# Reading a nanobody interface with glutathione-specific gamma-glutamylcyclotransferase

The starting design was a 126-residue nanobody with no reliably predicted position on its target, a glutathione-specific gamma-glutamylcyclotransferase from Rhodobacterales. None of these binders was made or assayed; all structures and binding effects are predictions.

Target sequence: MTAWFFGYGSLVNRATHSYPQAQRARLHNWRRVWVRTAMREVVFLSIHPAPDHEIDGLIAAVPNANWTALDARETGYDRVKVTNDVENDVDASHIAAYRVTPEMQREAGKHFILLSYLDTVAQGFREEFGPAGVEAFFATTDGWDAPVFDDRGSPRYPRACDTTHAENVQVDRLLAQVQ

Starting nanobody: QVQLVESGGGLVQPGGSLRLSCAASGFTNEDFDIDKMGWFRQAPGQGLEAVAAINLFGVLTYYADSVKGRFTISRDNSKNTLYLQMNSLRAEDTAVYYCAALNWYGELRPSDVRYWGQGTLVTVSS

Predicted structure:
Amino acid sequence: MTAWFFGYGSLVNRATHSYPQAQRARLHNWRRVWVRTAMREVVFLSIHPAPDHEIDGLIAAVPNANWTALDARETGYDRVKVTNDVENDVDASHIAAYRVTPEMQREAGKHFILLSYLDTVAQGFREEFGPAGVEAFFATTDGWDAPVFDDRGSPRYPRACDTTHAENVQVDRLLAQVQ
Amino acid sequence: QVQLVESGGGLVQPGGSLRLSCAASGFTNEDFDIDKMGWFRQAPGQGLEAVAAINLFGVLTYYADSVKGRFTISRDNSKNTLYLQMNSLRAEDTAVYYCAALNWYGELRPSDVRYWGQGTLVTVSS
């Protein structure tokens, strides 16, 4: 039996991983959200329940249901079963997404969106869904009130990818619209 | 190679003050997840105790209950230096104080420390 993940952030960018059978998918009844935690001054990209809403993303197989490497990559998140909410054509008995649990979340404090992380996520959506997909990412993500830390000159996100001028301009334009 | 070098320890009377410094150097891109710096201490015959910690931007801080209101942690990222201002010192503050660097997900246990300094002795005695 092959388990699957549903990626909605950096896992959408295929340059950040090599999981097999990756394909576009849609998650119903959830939206993306930037969340604050007590653990770090950088916000985490997560999901929260949102009935009758949907977000685009990527599913890919987890060979032999061996989650060890992916769990390590997703330090700070828990795996949650989303099998019944993912619109897909695969014969999967188990689809999971990574979510910051409510117990880890903080409502107050000064926390930052890391620009190198946002760039990497946006690049993934642009590659998978085109420039309109990046617009949809911004429109289906909540929590844009967090200030941005511009680390493009020295990326702090470990899986940061090189971005083009056009990619950066699109992110800058959309970011200005939501802040 | 990462080095953490403490200074500012010494002998002081009860009620006195000291300022510890920790100069950090040698971090590379492989240390991208090192956000948190802090001070641990070890009194004679005791285990290591987290005293204070501060995250990269200085917004998140931690203080042990025994030092709250008396100690202040700060950092100057332009100089890669961590400070601990210790006021109203008491005999029970006598210990070797260690500078520490940790991943952002560390919970301030000694086992979570990625890099240690050599330690500096603080003695509070009449």
């Amino acid at each position: 039996m092959t388990a699957w993940f549903f990626g909605y952030g950096s896992l959408v960018n295929r340059a950040t991983h090599s999981y097999p059978q990756a394909q576009r998918a849609r998650l119903h009844n959830w939206r993306r959200v930037w969340v604050r935690t007590a653990m770090r001054e950088v916000v985490f990209l997560s999901i929260h329940p949102a009935p009758d809403h949907e977000i685009d993303g990527l599913i890919a197989a987890v060979p032999n249901a061996n989650w060890t490497a992916l769990d390590a990559r997703e330090t700070g998140y828990d795996r949650v079963k989303v099998t019944n909410d993912v619109e897909n054509d695969v014969d999967a008995s188990h689809i999971a997404a990574y979510r910051v649990t409510p117990e880890m979340q903080r409502e107050a404090g000064k926390h930052f969106i890391l620009l190198s992380y946002l760039d990497t996520v946006a690049q993934g959506f642009r590659e998978e869904f085109g420039p309109a997909g990046v617009e949809a990412f911004f429109a289906t993500t909540d929590g844009w009130d967090a200030p941005v830390f511009d680390d493009r000159g020295s990326p702090r996100y470990p899986r940061a990818c090189d971005t083009t001028h056009a990619e950066n301009v699109q992110v800058d334009r959309l970011l200005a619209q939501v802040q | 190679q990462v080095q953490l070098v403490e200074s500012g320890g010494g002998l002081v009377q009860p009620g006195g003050s000291l300022r510890l410094s920790c100069a950090a150097s040698g971090f590379t891109n492989e240390d991208f997840d090192i956000d948190k710096m802090g001070w641990f201490r070890q009194a004679p015959g005791q285990g290591l105790e987290a005293v204070a910690a501060i995250n990269l931007f200085g917004v998140l801080t931690y203080y042990a209950d025994s030092v709250k209101g008396r100690f202040t942690i700060s950092r100057d990222n332009s100089k890669n230096t961590l400070y601990l201002q210790m006021n109203s010192l008491r005999a029970e503050d006598t210990a070797v104080y260690y500078c520490a660097a940790l991943n952002w997900y560390g919970e301030l246990r000694p086992s979570d420390v990625r890099y240690w300094g050599q330690g500096t002795l603080v003695t509070v005695s009449s």

Numbering runs sequentially along each chain, not by an antibody scheme. Mutations are always in the binder, and each candidate was built from and compared with the best design so far, the incumbent.

## CDR1 and CDR2

The first candidate, F32I/L56D/F57V/V59H, changed one CDR1 residue and three in CDR2, none with assignable contacts. Predicted affinity fell. Placement stayed uncertain, so no contact explained the loss.

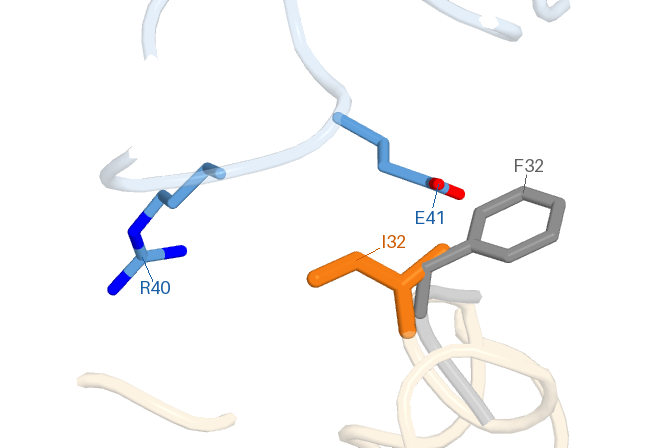
F32I near target R40 and E41, with the old binder overlaid on the new pose, the old side chain gray, the new orange and target residues blue. These views use one predicted model apiece and draw its polar contacts as dashes; the text follows the consensus of the predictions, so the two can differ.

F57L alone replaced a CDR2 ring, its partners still unknown, with a smaller aliphatic group. This was predicted to be damaging, again without a dependable structure to say why.

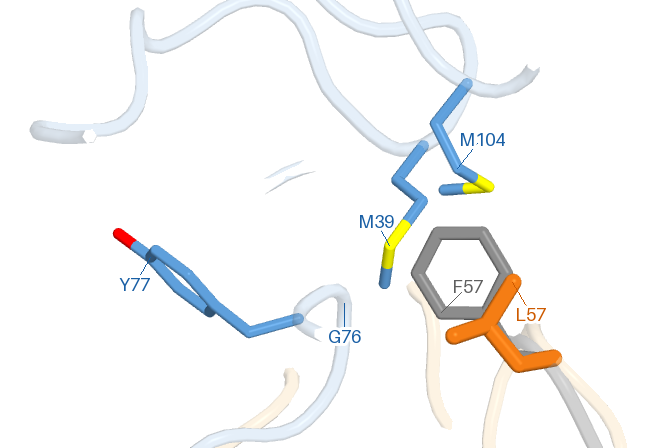
F57L near target M39, G76, Y77 and M104, overlaid in the new pose.

F32L made the same exchange in CDR1. Predicted affinity rose sharply, and this became the incumbent. The nanobody now had a defined position, with its L32 lying against target loop residues R156 and P158 and making a backbone hydrogen bond to R156. Leucine may have fitted more easily in this sequence context, though there were no starting contacts to compare.

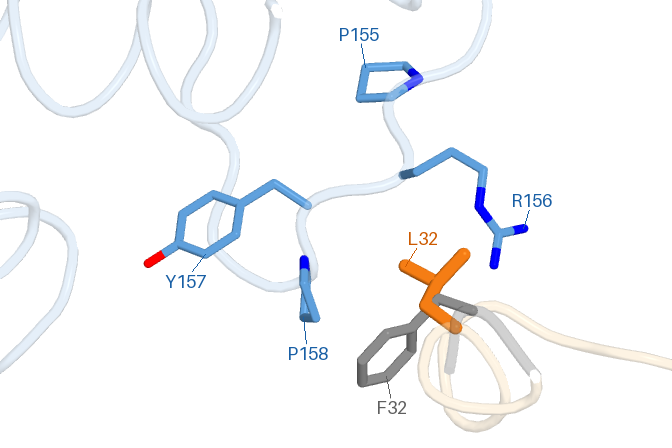
F32L beside target P155, R156, Y157 and P158.

I34W enlarged a CDR1 residue that also made a backbone hydrogen bond to target R156. It was predicted to be very damaging, and the pose became uncertain. The bulky indole may have distorted the loop presenting that backbone.

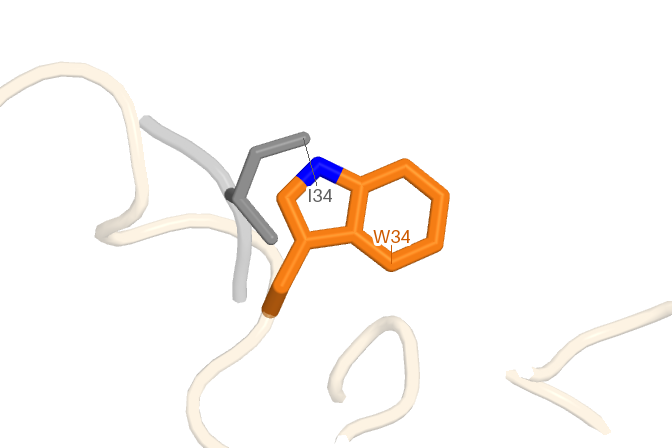
I34W, with no target residue near enough to draw.

In CDR2, L56H altered a leucine that rested on target R156 and had a backbone hydrogen bond to target E41. Predicted affinity fell steeply. No clear pose remained; perhaps the more polar histidine was a poor cover for the arginine's hydrocarbon stem.

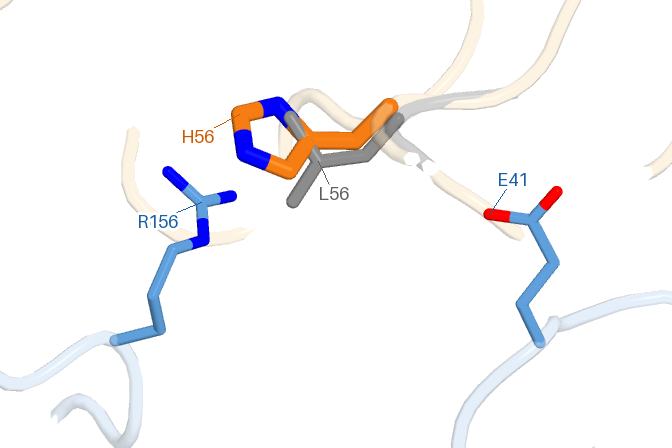
L56H overlaid on the earlier pose, beside target E41 and R156.

## The CDR3 aromatics

W104L shrank a side chain that touched target M39, R40, F44 and T75. The result was a large fall in predicted affinity, with no settled placement. Leucine probably could not span the patch that the broad indole covered.

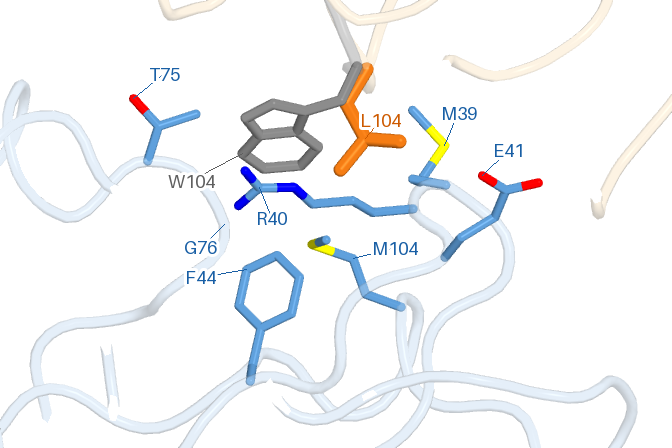
W104L overlaid on the earlier pose, among target residues including M39, R40, F44 and T75.

Next door, Y105A removed a ring whose only partner was target T75. This too was predicted to be strongly damaging, leaving the complex ill-defined. That contact hardly explained so large an effect, and the tyrosine may also have supported CDR3's shape.

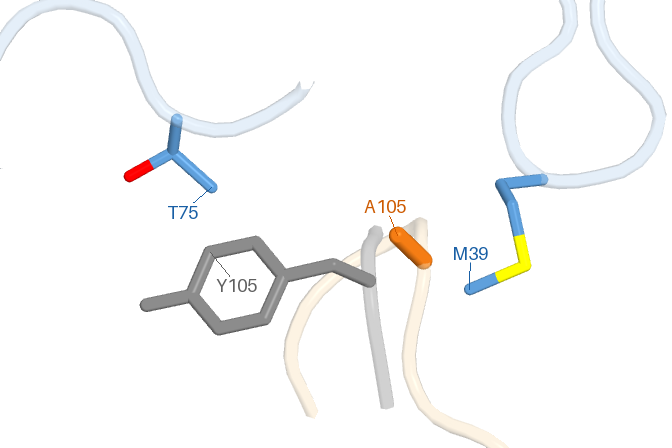
Y105A overlaid on the earlier pose, near target M39 and T75.

## Around target E41 and R156

L56K put a positive charge where leucine had met target R156 and bonded through the backbone to E41. Predicted affinity dropped a long way, and no reliable pose emerged. Lysine could in principle pair with the glutamate, but repulsion from the arginine may have mattered more.

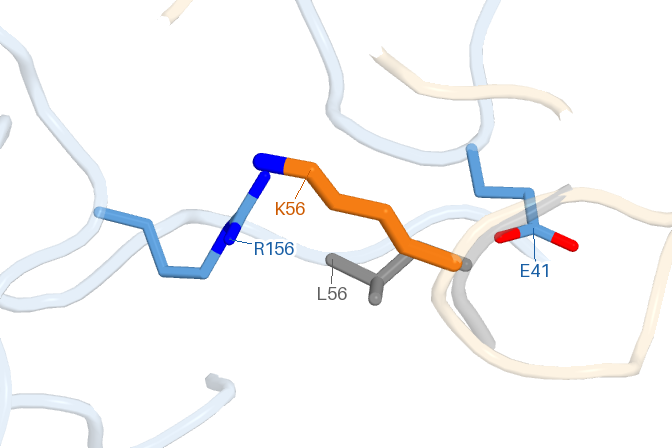
L56K overlaid on the earlier pose, beside target E41 and R156.

L32G/I34V/F57R/Y105A reached across all three CDRs. Binder L32 and I34 had engaged target R156, and Y105 had touched T75. Binder F57 had nestled against target E41, F112 and F149, with a backbone hydrogen bond to E41. The combination was predicted to be severely damaging and could not be placed with confidence. Y105A might have sufficed, given its effect alone, so the other mutations could not be judged.

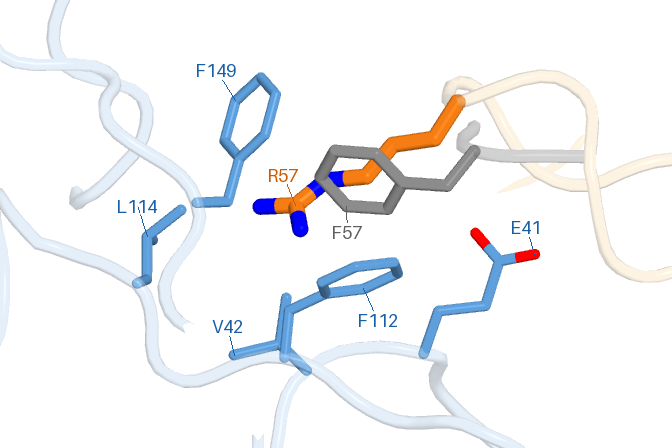
F57R overlaid on the earlier pose, among target E41, V42, F112, L114 and F149.

V59F enlarged a CDR2 valine that lay against target E41 and K110, with a backbone hydrogen bond to E41. Predicted affinity rose, and the mutation was carried forward. Phenylalanine kept those contacts and reached target H111. Elsewhere, binder D35 gained a salt bridge to target R40 and lost a close approach to the like-charged E41. Both the wider packing and the better charge pairing plausibly helped.

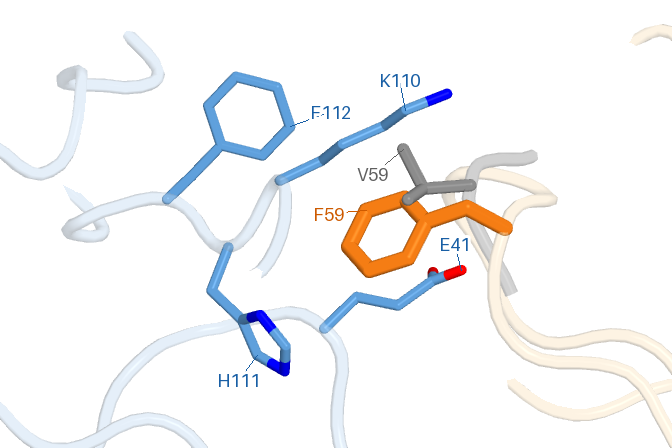
V59F beside target E41, K110, H111 and F112.

Next came L32F/N55S/L56W/G106S. Binder L32 had contacted target R156 and P158, while N55 had touched target E41 and hydrogen-bonded to the M39 backbone. Binder L56 had linked target E41 and R156, and G106 had no consistent partner. The set was predicted to be advantageous and became the incumbent.

Binder F32 now covered target R40, V42 and L114 as well as R156 and P158, and its backbone bond moved to R40. S55 hydrogen-bonded to target E41, W56 lay against target F149 and R156, and S106 still made no lasting contact. Binder N29 gained packing against target R156 and P158 and a hydrogen bond to the Y157 backbone. Meanwhile, F59 lost target H111, and binder L60 lost a backbone bond to E41.

Broader aromatic packing may explain the gain, but no single mutation could be credited. Phenylalanine had also occupied position 32 at the start, so its value seemed to depend on the surrounding residues.

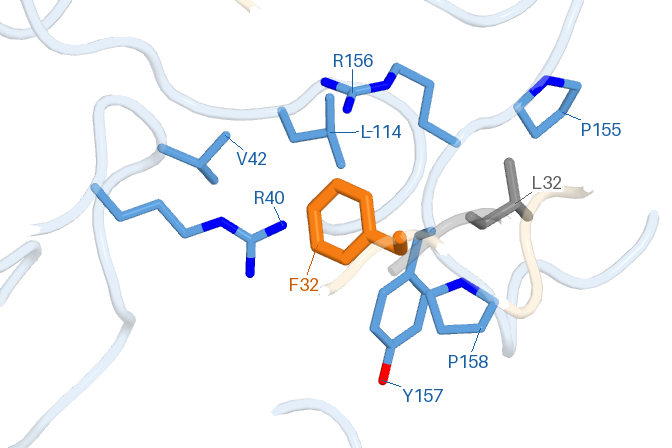
L32F among target residues including R40, V42, L114, R156 and P158.

## Along the target's M39–E41 loop

L60D introduced an acid where a CDR2 leucine had leaned on target M39, R40 and E41. Predicted affinity fell heavily, and the binding position was no longer clear. Lost nonpolar contact and repulsion from E41 probably outweighed any attraction to R40.

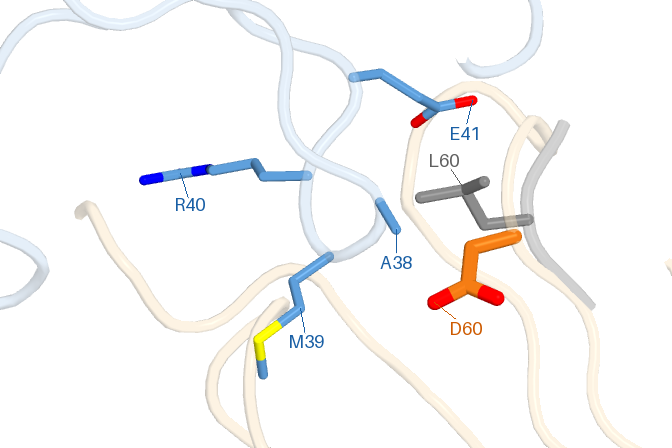
L60D overlaid on the earlier pose, beside target A38, M39, R40 and E41.

F32E/D35Q/F57M/W104Y changed an acid paired with target R40, along with the rings resting on the target's V42/L114, F112/F149 and M39/F44 patches. It was predicted to be highly damaging and gave no trustworthy pose. Burying a charge, giving up a salt bridge and reducing aromatic surface were all possible causes.

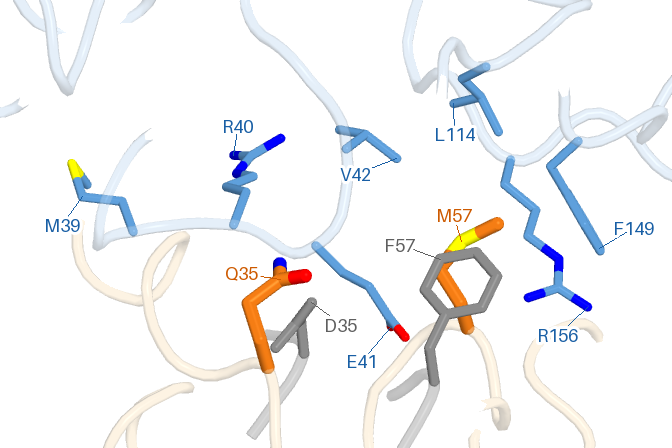
F57M and D35Q with target residues including R40, E41, F149 and R156.

In N29S/L60V/W104F/Y105G, every side chain got smaller. Binder N29 had held the target's R156–P158 stretch, and L60 its M39–E41 stretch. The CDR3 pair had together covered target M39, R40, F44, T75, G76 and M104. A steep fall in predicted affinity followed. The nanobody adopted a different pose, with its F104 against target A38 through E41 and the other three new residues making no stable contact. Too little surface may have remained to hold the earlier orientation.

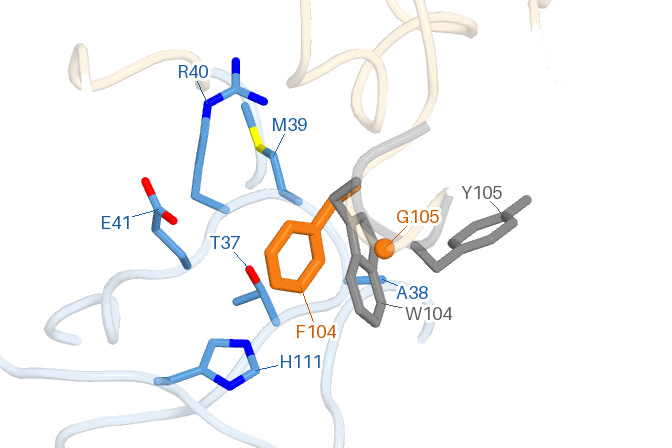
W104F and Y105G near target T37 through E41 and H111, overlaid in the new pose.

## The target's F149–P158 region

F32Q placed a polar amide where the ring had contacted target R40, V42, L114, R156 and P158. Predicted affinity fell sharply. Glutamine retained only P158, and binder N29 lost its hold on that loop, although binder D35 gained a salt bridge to target R156. A hydrophobic residue at 32 apparently both filled this site and helped position the rest of CDR1.

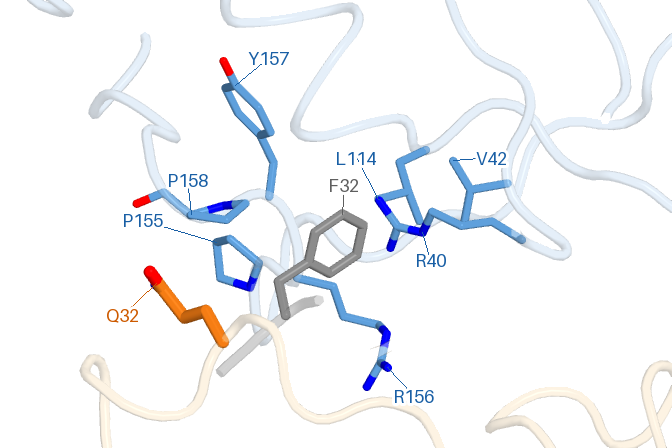
F32Q among target R40, V42, L114 and P155 through P158.

N29I/D33E/D35E/L60Y removed the amide bonded to target Y157, lengthened both acids paired with target R40, and enlarged the leucine on target M39–E41. Together these were predicted to be very damaging, and the pose was unresolved. The acids kept their charge but may have had the wrong reach, though their effect could not be separated from the other two changes.

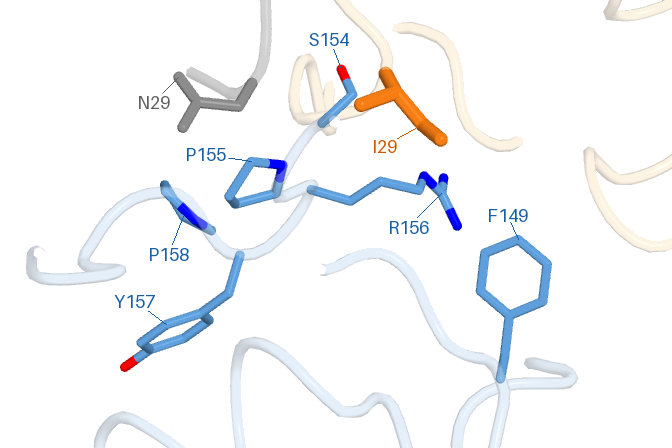
N29I overlaid on the earlier pose, near target F149 and S154 through P158.

F57Y added a hydroxyl to the ring lying against target E41, F112 and F149. Predicted affinity fell by a wide margin. Tyrosine kept those contacts and the backbone bond, and also touched target R156, while binder S55 and W56 gained interactions with E41. However, binder N29 let go of target R156–P158. The hydroxyl may have been costly to bury, or may have disturbed R156 at CDR1's expense.

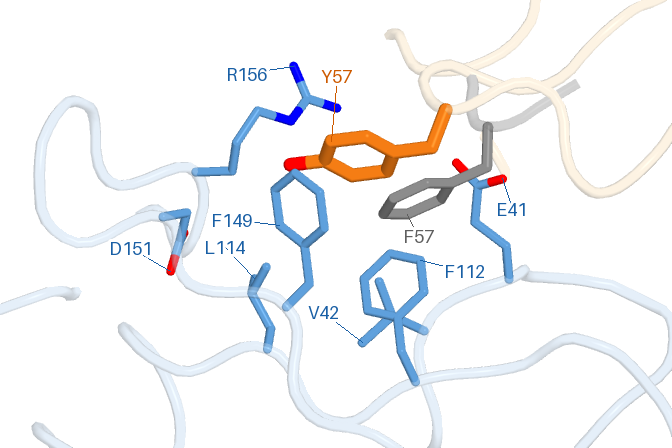
F57Y among target residues including E41, F112, F149, D151 and R156.

## The whole interface

The best design was the incumbent produced by L32F/N55S/L56W/G106S. With position 32 back to phenylalanine, it differed from the start by N55S/L56W/V59F/G106S. Its predicted affinity was far higher than the start's, and its interface was confidently modelled.

Final nanobody: QVQLVESGGGLVQPGGSLRLSCAASGFTNEDFDIDKMGWFRQAPGQGLEAVAAISWFGFLTYYADSVKGRFTISRDNSKNTLYLQMNSLRAEDTAVYYCAALNWYSELRPSDVRYWGQGTLVTVSS

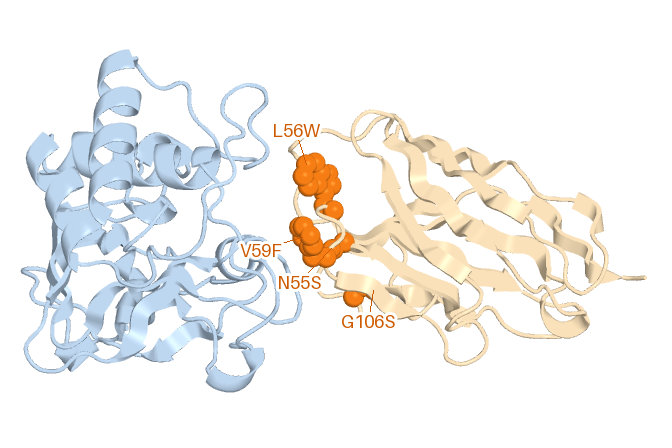
The final complex, with the target pale blue, the binder pale orange and side chains differing from the start as orange spheres.

On this largely loop-built site, the predictions favored hydrophobic cover around a few polar anchors. In CDR1, that meant leucine or phenylalanine at 32, depending on context. The best model also had N29 bonded to the target's Y157 backbone, and D33 and D35 paired with target R40, although D35 again sat close to target E41.

In CDR2, the favored arrangement held target E41 through S55 and backbone hydrogen bonds from binder residues 57–59. Around it sat leucine or tryptophan at 56, phenylalanine at 57 and 59, and leucine at 60. In CDR3, the predictions favored keeping both W104 and Y105 over the target's M39/F44/T75 patch.

They disfavored trimming those CDR3 rings, putting tryptophan at 34, and adding polarity or charge at 32, 56, 57 or 60, even a single hydroxyl and even where an opposite charge lay nearby on the target.